Target, a STAS domain-containing protein from Leptospira: MQELPYEIEQEKVNGTVIVQIKGRMESGPLDKITQTILDEMIAPDRKFLVLDFSELRYISSLGIRMILDVKMSLQKKSKEVALVGVSSSISQVFHLLGLSGAFQFYDSRQDALKYYEENSKK

Starting nanobody, numbered sequentially: QVQLVESGGGLVQAGGSLRLSCVVSGSDLSKLTMGWYRQAPGKQRELVAAINFEDITIYVDSVKGRFTISKDNAKKTVYLQMNSLKPEDTADYFCNLLPLGDSPGDVWGQGTQVTVSS

Predicted complex (target, then binder):
């Protein structure tokens, strides 16, 4: 039941960590994915997380719960999360669960990075 | 198994305040992530605010600074304090658990109606 339904890649840009998740976010090692993301965000200078979903094809309700848990865990440490590249089909899952308003969405990494740069000066 | 009873809604003038209550039975509130949702006529139900077991809260942008979610574990109650109410806040309000993997919060209470008049 657990073949490789997803790939994860990460990149750091100053105080921003970008994590791209490709494929399907469904049952399986979601707890490990969450912990990996939180571990990348431990350093005090890493204030912003961008989750890049531009190659994400599917997300389950458990996957959305994982993202919410990440957001709340990071908020406890005054860190922020943005989602980028969300397709219309993935956006509909957030909408059906009533959770679209819980997150900040941008079309691209550059839009999210611009926002964080402009707001990190305060 | 989990039962949710919302109350505290009513008719209020714009700029006014209301406090909603949600009594949670059949589960230990101190271990849950809870949310308040609202549903305006003809629209889909949407999250307004959430609070987790560590009392970390999140709010949607349209209510930040005006609404406050809180809880009292001893009373098994989740609250939504709504200040500076606007006509756009008119909706049925519901509390529920946030998704728990394969055990989603599919059980909804009756909700409580909030009507904000200008």
């Amino acid at each position: 039941m657990q073949e490789l339904p997803y790939e994860i890649e990460q990149e750091k840009v100053n105080g921003t960590v970008i994590v791209q998740i490709k494929g399907r976010m469904e049952s399986g090692p979601l707890d490990k994915i969450t912990q990996t993301i939180l571990d990348e965000m431990i350093a005090p200078d890493r204030k912003f997380l961008v989750l890049d979903f531009s190659e994400l094809r599917y997300i389950s309700s458990l996957g959305i719960r994982m993202i919410l848990d990440v957001k709340m865990s990071l908020q406890k440490k005054s860190k922020e999360v943005a989602l980028v590249g969300v397709s219309s089909s993935i956006s509909q899952v957030f909408h059906l669960l009533g959770l679209s308003g819980a997150f900040q969405f941008y079309d691209s990494r550059q839009d999210a990075l611009k926002y964080y740069e402009e707001n990190s000066k305060k | 198994q989990v039962q949710l009873v919302e109350s505290g809604g009513g008719l209020v003038q714009a700029g006014g305040s209301l406090r909603l209550s949600c009594v949670v039975s059949g589960s230990d509130l101190s271990k849950l992530t809870m949310g308040w949702y609202r549903q305006a006529p003809g629209k889909q139900r949407e999250l307004v605010a959430a609070i987790n077991f560590e009392d970390i809260t999140i709010y949607v942008d349209s209510v930040k600074g005006r609404f406050t979610i809180s809880k009292d574990n001893a009373k098994k109650t989740v609250y939504l304090q709504m200040n500076s109410l606007k006509p756009e806040d008119t909706a049925d309000y519901f509390c529920n658990l946030l998704p728990l993997g394969d055990s989603p919060g599919d059980v909804w209470g009756q909700g409580t109606q909030v009507t904000v008049s200008s």

All structures and effects described here come from computational prediction of the interface, not from measurement.

## Variant 1: E54R/I58L

In the binder's CDR2, E54 forms a salt bridge with target K76, and I58 rests against target L68 and M72. E54R/I58L leaves predicted binding essentially unchanged, and the start remains the baseline. R54 finds no steady partner, while L58 trades target L68 for K71.

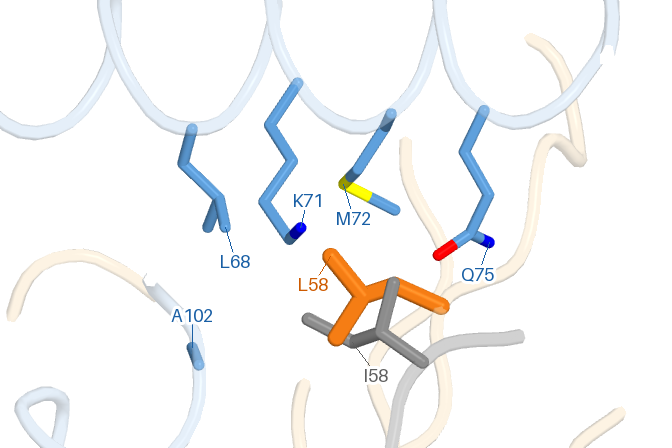
I58L beside target L68, K71 and M72, with the old side chain gray, the new one orange and target residues blue. These views use one predicted model apiece and draw its polar contacts as dashes; a bond that most other predictions lack is treated as absent in the text.

## Variant 2: T33V/P99Y

T33 in CDR1 touches target M72, and P99 in CDR3 touches target R65. T33V/P99Y is predicted to bind far worse. No reliable pose emerges, so contacts cannot explain the loss.

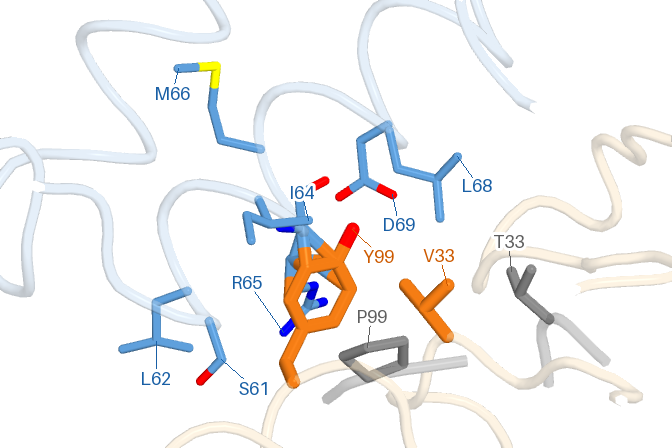
T33V/P99Y near target R65, L68 and D69.

## Variant 3: T33I/L98M

T33I/L98M replaces the threonine beside target M72 and a CDR3 leucine on target L68. The pair is expected to enhance affinity and becomes the baseline. I33 spans target L68, D69 and M72, M98 adds target R65, and framework Y37 gains target G98 and L99. Fuller coverage of the helix probably helps, though neither mutation is isolated.

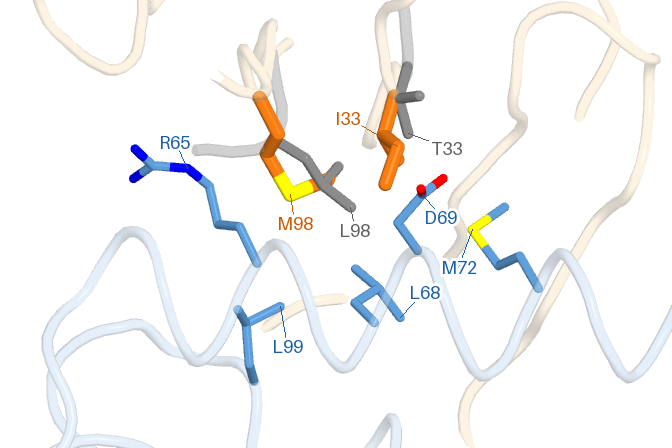
T33I/L98M with target R65, L68, D69 and M72.

## Variant 4: I56L/L100V

I56 in CDR2 contacts target M72, Q75 and K76, while L100 in CDR3 covers target R65, M66 and D69. The predicted effect of I56L/L100V is strongly negative. L56 loses target Q75, and V100 only grazes target R65, suggesting that valine is too short.

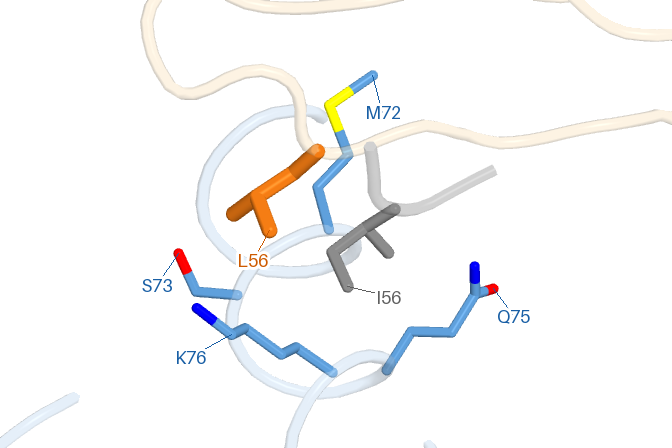
I56L beside target M72, Q75 and K76.

## Variant 5: I33G

I33G removes the CDR1 side chain lying against target L68, D69 and M72. It is predicted to diminish binding sharply. The complex cannot be modelled with confidence, plausibly because central packing is lost.

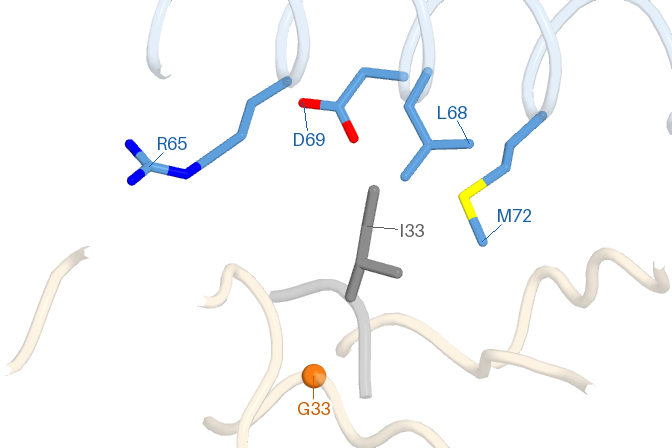
I33G facing target L68, D69 and M72.

## Variant 6: L100F

L100F puts a ring where the binder's leucine meets target R65, M66 and D69. This variant is a much poorer predicted binder. F100 retains only R65, which binder M98 and P99 cease to engage as before, so the ring may displace CDR3.

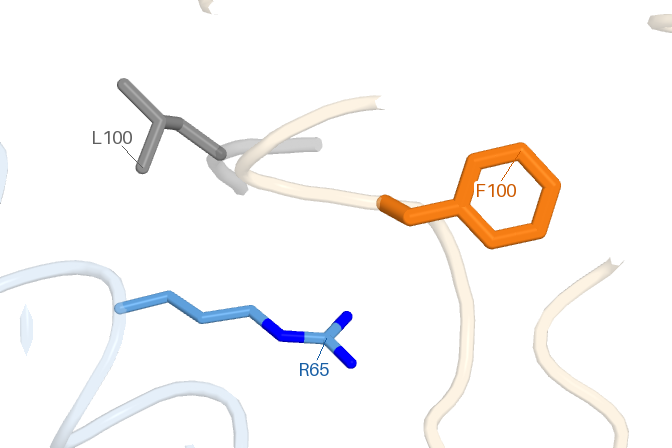
L100F at target R65, with the old binder overlaid on the new pose.

## Variant 7: I56M/D106R

Binder I56 lies on target M72, Q75 and K76, and D106 in CDR3 forms a salt bridge with target R65. I56M/D106R is expected to reduce affinity greatly. There is no dependable pose; repulsion between the two arginines is a possible but unisolated cause.

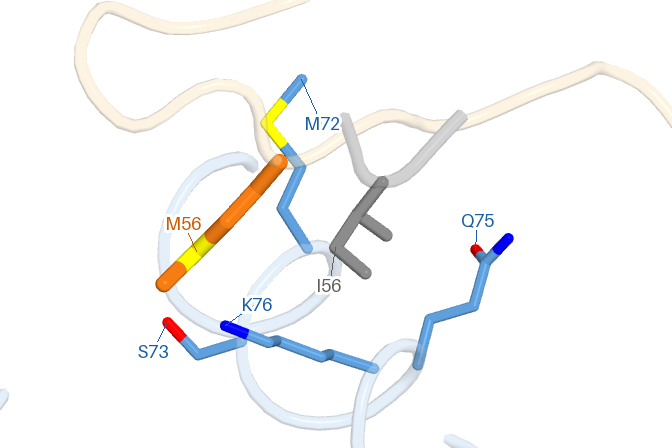
I56M near target M72, Q75 and K76.

## Variant 8: E54R/I58L

E54R/I58L returns on the T33I/L98M baseline, where E54 pairs with target K76 and I58 touches target L68. Here it is predicted to bind far worse. R54 again lacks a partner, L58 shifts to target K71 and M72, and binder P99 loses its backbone hydrogen bond to target R65. The pair's cost appears to depend on its surroundings.

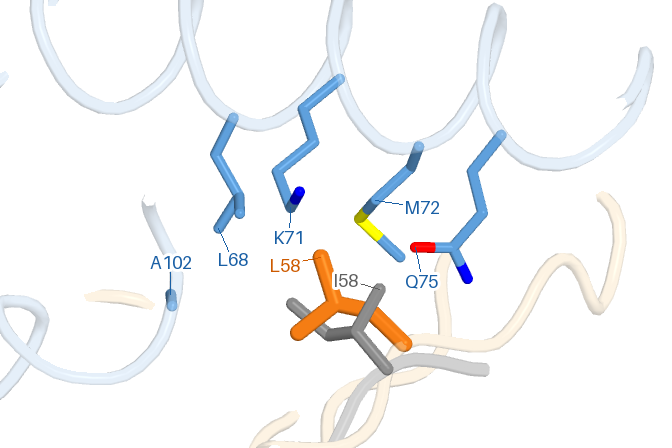
I58L among target L68, K71 and M72.

## Variant 9: I33R

I33R introduces a long, charged side chain where isoleucine meets target L68, D69 and M72. The predicted effect is strongly negative. No convincing pose results; arginine probably fits this largely nonpolar patch poorly.

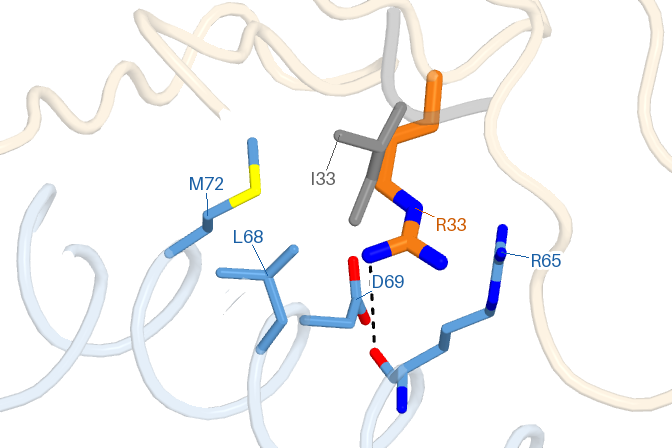
I33R beside target R65, L68, D69 and M72.

## Variant 10: I33L/I58E/L100Y

These mutations span all three CDRs: I33 touches target L68, D69 and M72, I58 touches target L68, and L100 touches target R65, M66 and D69. I33L/I58E/L100Y is a far poorer predicted binder. Its placement is uncertain, and the three effects cannot be separated.

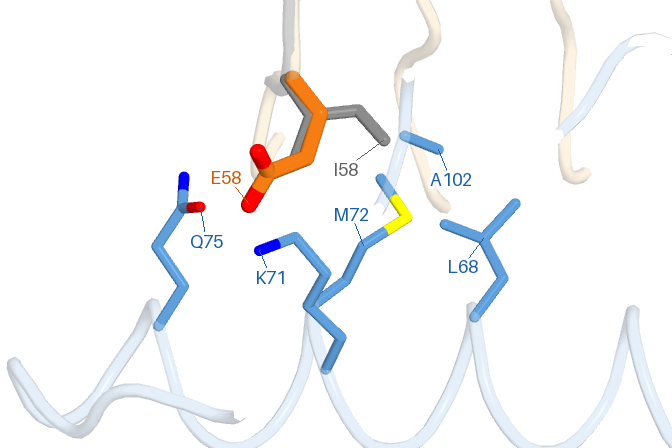
I58E near target L68, K71 and M72, with the variant overlaid on the earlier pose.

## Variant 11: I33D/E54L

I33D/E54L puts an acid at the contact with target L68, D69 and M72 and removes the acid paired with target K76. It is predicted to diminish binding severely. No reliable complex forms in the model, perhaps partly because aspartate cannot replace isoleucine's nonpolar packing.

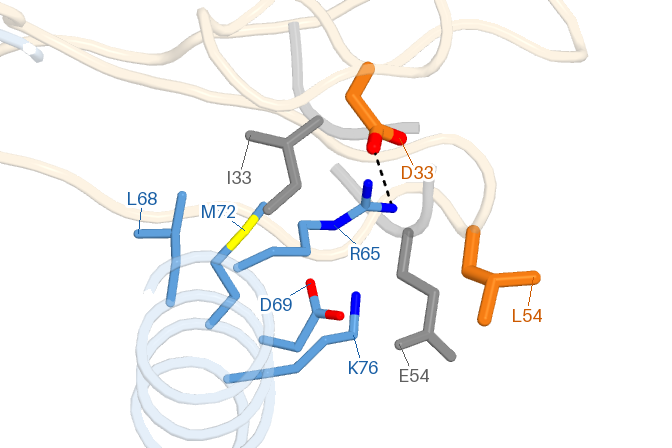
I33D/E54L with target L68, D69, M72 and K76.

## Variant 12: I56E

I56E adds a charge at the CDR2 position touching target M72, Q75 and K76. It is predicted to boost binding and is carried forward. E56 lies along target M72, S73 and K76, binder N52 gains a hydrogen bond to target D69, and binder Y37 gains one to the target L97 backbone. These gains may outweigh both E56's proximity to the like-charged D69 and the loss of binder E54's salt bridge.

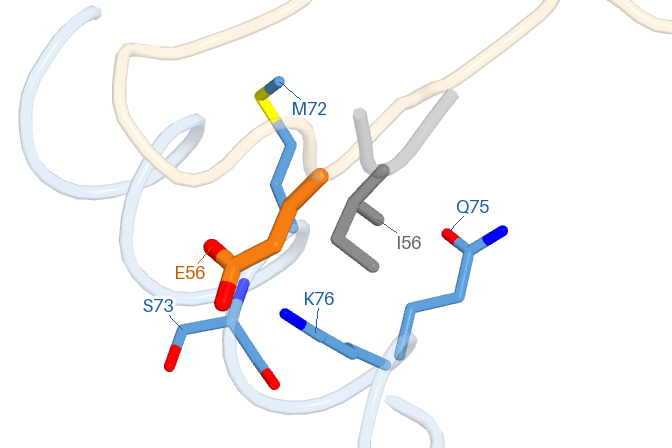
I56E alongside target M72, S73 and K76.

## Variant 13: I58L

Binder I58 now contacts target L68, K71, M72 and A102. I58L alone is expected to reduce affinity greatly. L58 loses target L68, and binder I33 loses target L68 and M72, suggesting that the altered branching unsettles neighbouring packing in this background.

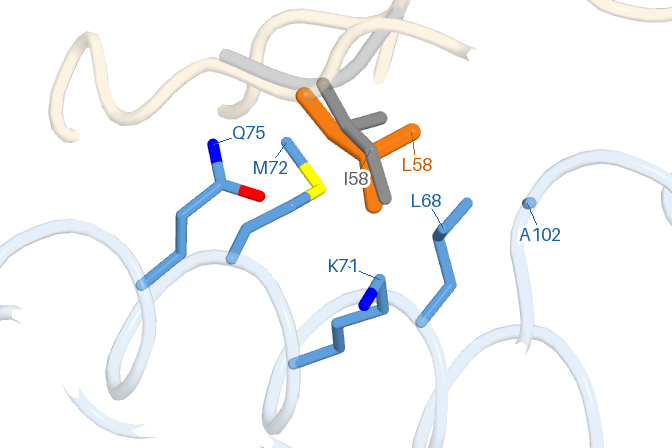
I58L with target L68, K71, M72 and A102.

## Variant 14: E54R

In the baseline, binder E54 only brushes target K76. E54R is predicted to bind worse. R54 forms a salt bridge with target D69, but binder I33 loses target L68, and binder Y37 loses target L97 and G98. The bridge seems to cost more elsewhere than it gains.

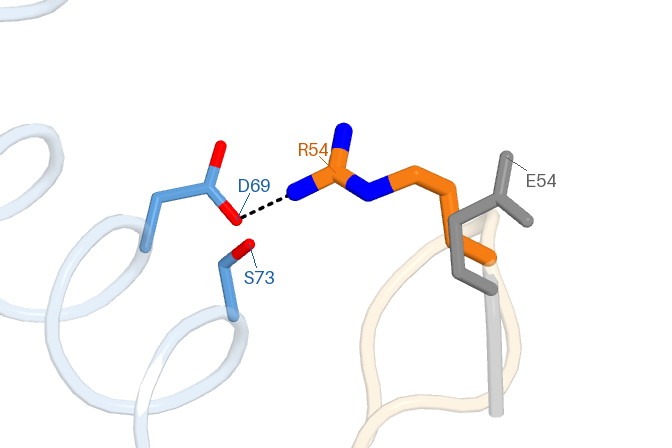
E54R near target D69 and S73.

## Variant 15: E54R/I58L/P99I

Binder E54 grazes target K76, I58 contacts target L68, K71, M72 and A102, and the P99 backbone hydrogen-bonds to target R65. E54R/I58L/P99I is a better predicted binder and becomes the baseline. R54 bridges to target D69 and hydrogen-bonds to target S73, L58 loses target L68, I99 keeps the backbone bond, and binder A50 gains target M72. E54R and I58L are each unfavourable alone, so the benefit seems to require a combination. Replacing proline may let CDR3 adjust, but P99I is never tested separately.

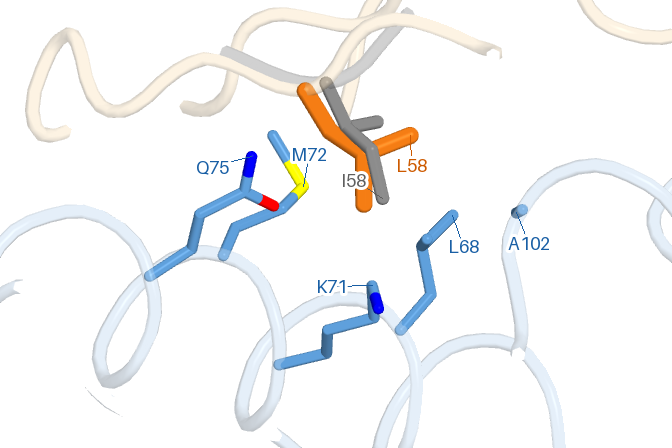
I58L beside target K71, M72 and A102.

## Variant 16: I33D

Binder I33 still covers target L68, D69 and M72. For I33D alone, the predicted effect is strongly negative. D33 instead forms a salt bridge with target R65, while binder N52 and R54 lose their bonds to target D69. The new ion pair apparently cannot compensate.

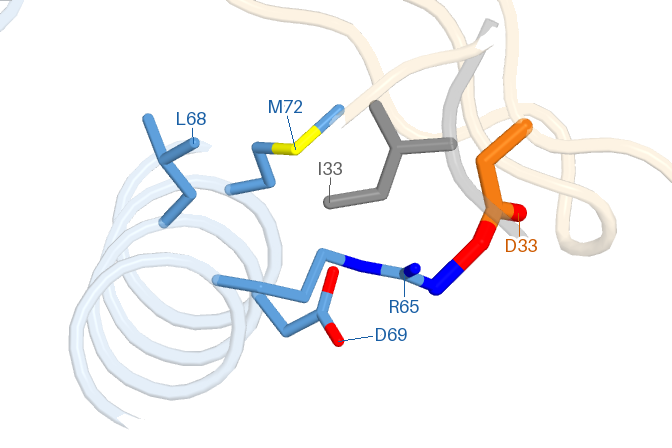
I33D among target R65, L68, D69 and M72.

## Variant 17: A50F/L58Q/I99W

In CDR2, A50 touches target M72 and L58 touches target K71, M72 and A102; in CDR3, the I99 backbone bonds to target R65. A50F/L58Q/I99W is predicted to bind much worse. No trustworthy pose is found, so crowding by the aromatic rings remains conjecture.

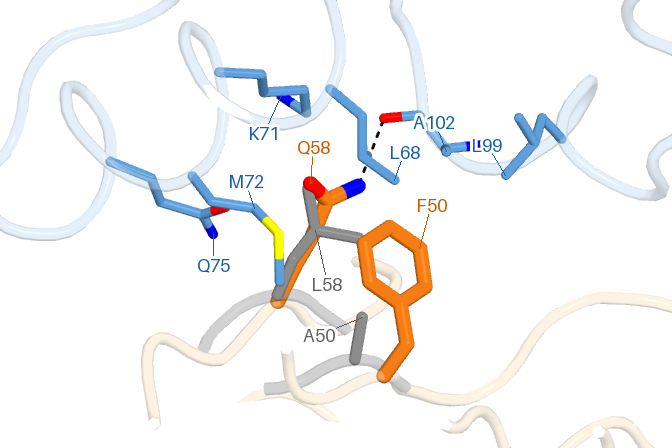
A50F/L58Q near target K71, M72 and A102.

## Variant 18: E56D/L100F/D106N

Binder E56 contacts target M72, S73 and K76, L100 covers target R65, M66 and D69, and D106 pairs with target R65. E56D/L100F/D106N is expected to reduce affinity sharply. D56 gains a salt bridge to target K76 but loses S73, F100 keeps only target R65, and N106 has no stable partner. A looser CDR3 hold around R65 is a likely contributor, as with L100F alone.

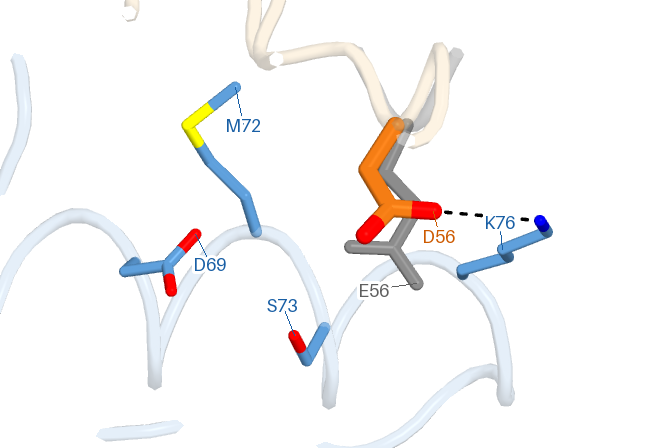
E56D beside target M72, S73 and K76.

## Final design

The best design, T33I/E54R/I56E/I58L/L98M/P99I, has a confidently modelled interface and is predicted to bind far better than the start.

Its sequence is: QVQLVESGGGLVQAGGSLRLSCVVSGSDLSKLIMGWYRQAPGKQRELVAAINFRDETLYVDSVKGRFTISKDNAKKTVYLQMNSLKPEDTADYFCNLMILGDSPGDVWGQGTQVTVSS

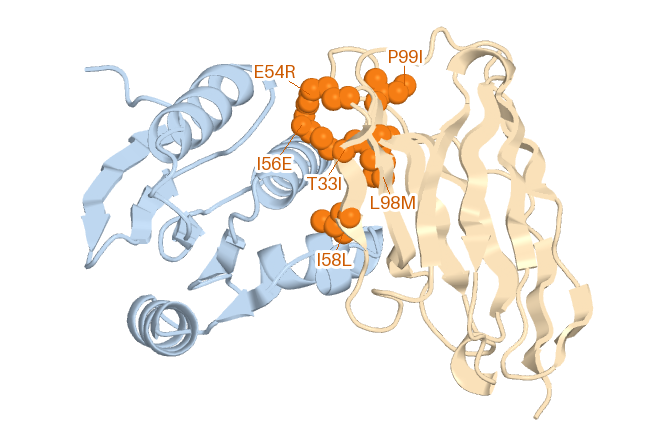
The final complex, with the target pale blue, the binder pale orange and side chains that differ from the start as orange spheres.

The predictions favour nonpolar coverage of the target helix around L68 and M72, supplied by binder I33, A50, L58 and M98. Position 33 suits isoleucine, whereas glycine and charged residues fare badly. Around this patch, polar binder residues are favoured: N52 and R54 engage target D69, and E56 reaches target S73 and K76. R54 and L58 feature in an improvement only together, alongside E56 and I99.

At target R65, the favoured binder arrangement combines leucine at 100, an acid at 106 and a backbone hydrogen bond from 99. Framework Y37 and L47 hold target G98 and L99. The predictions argue against aromatic residues at binder position 100, and against new salt bridges gained at the expense of existing packing.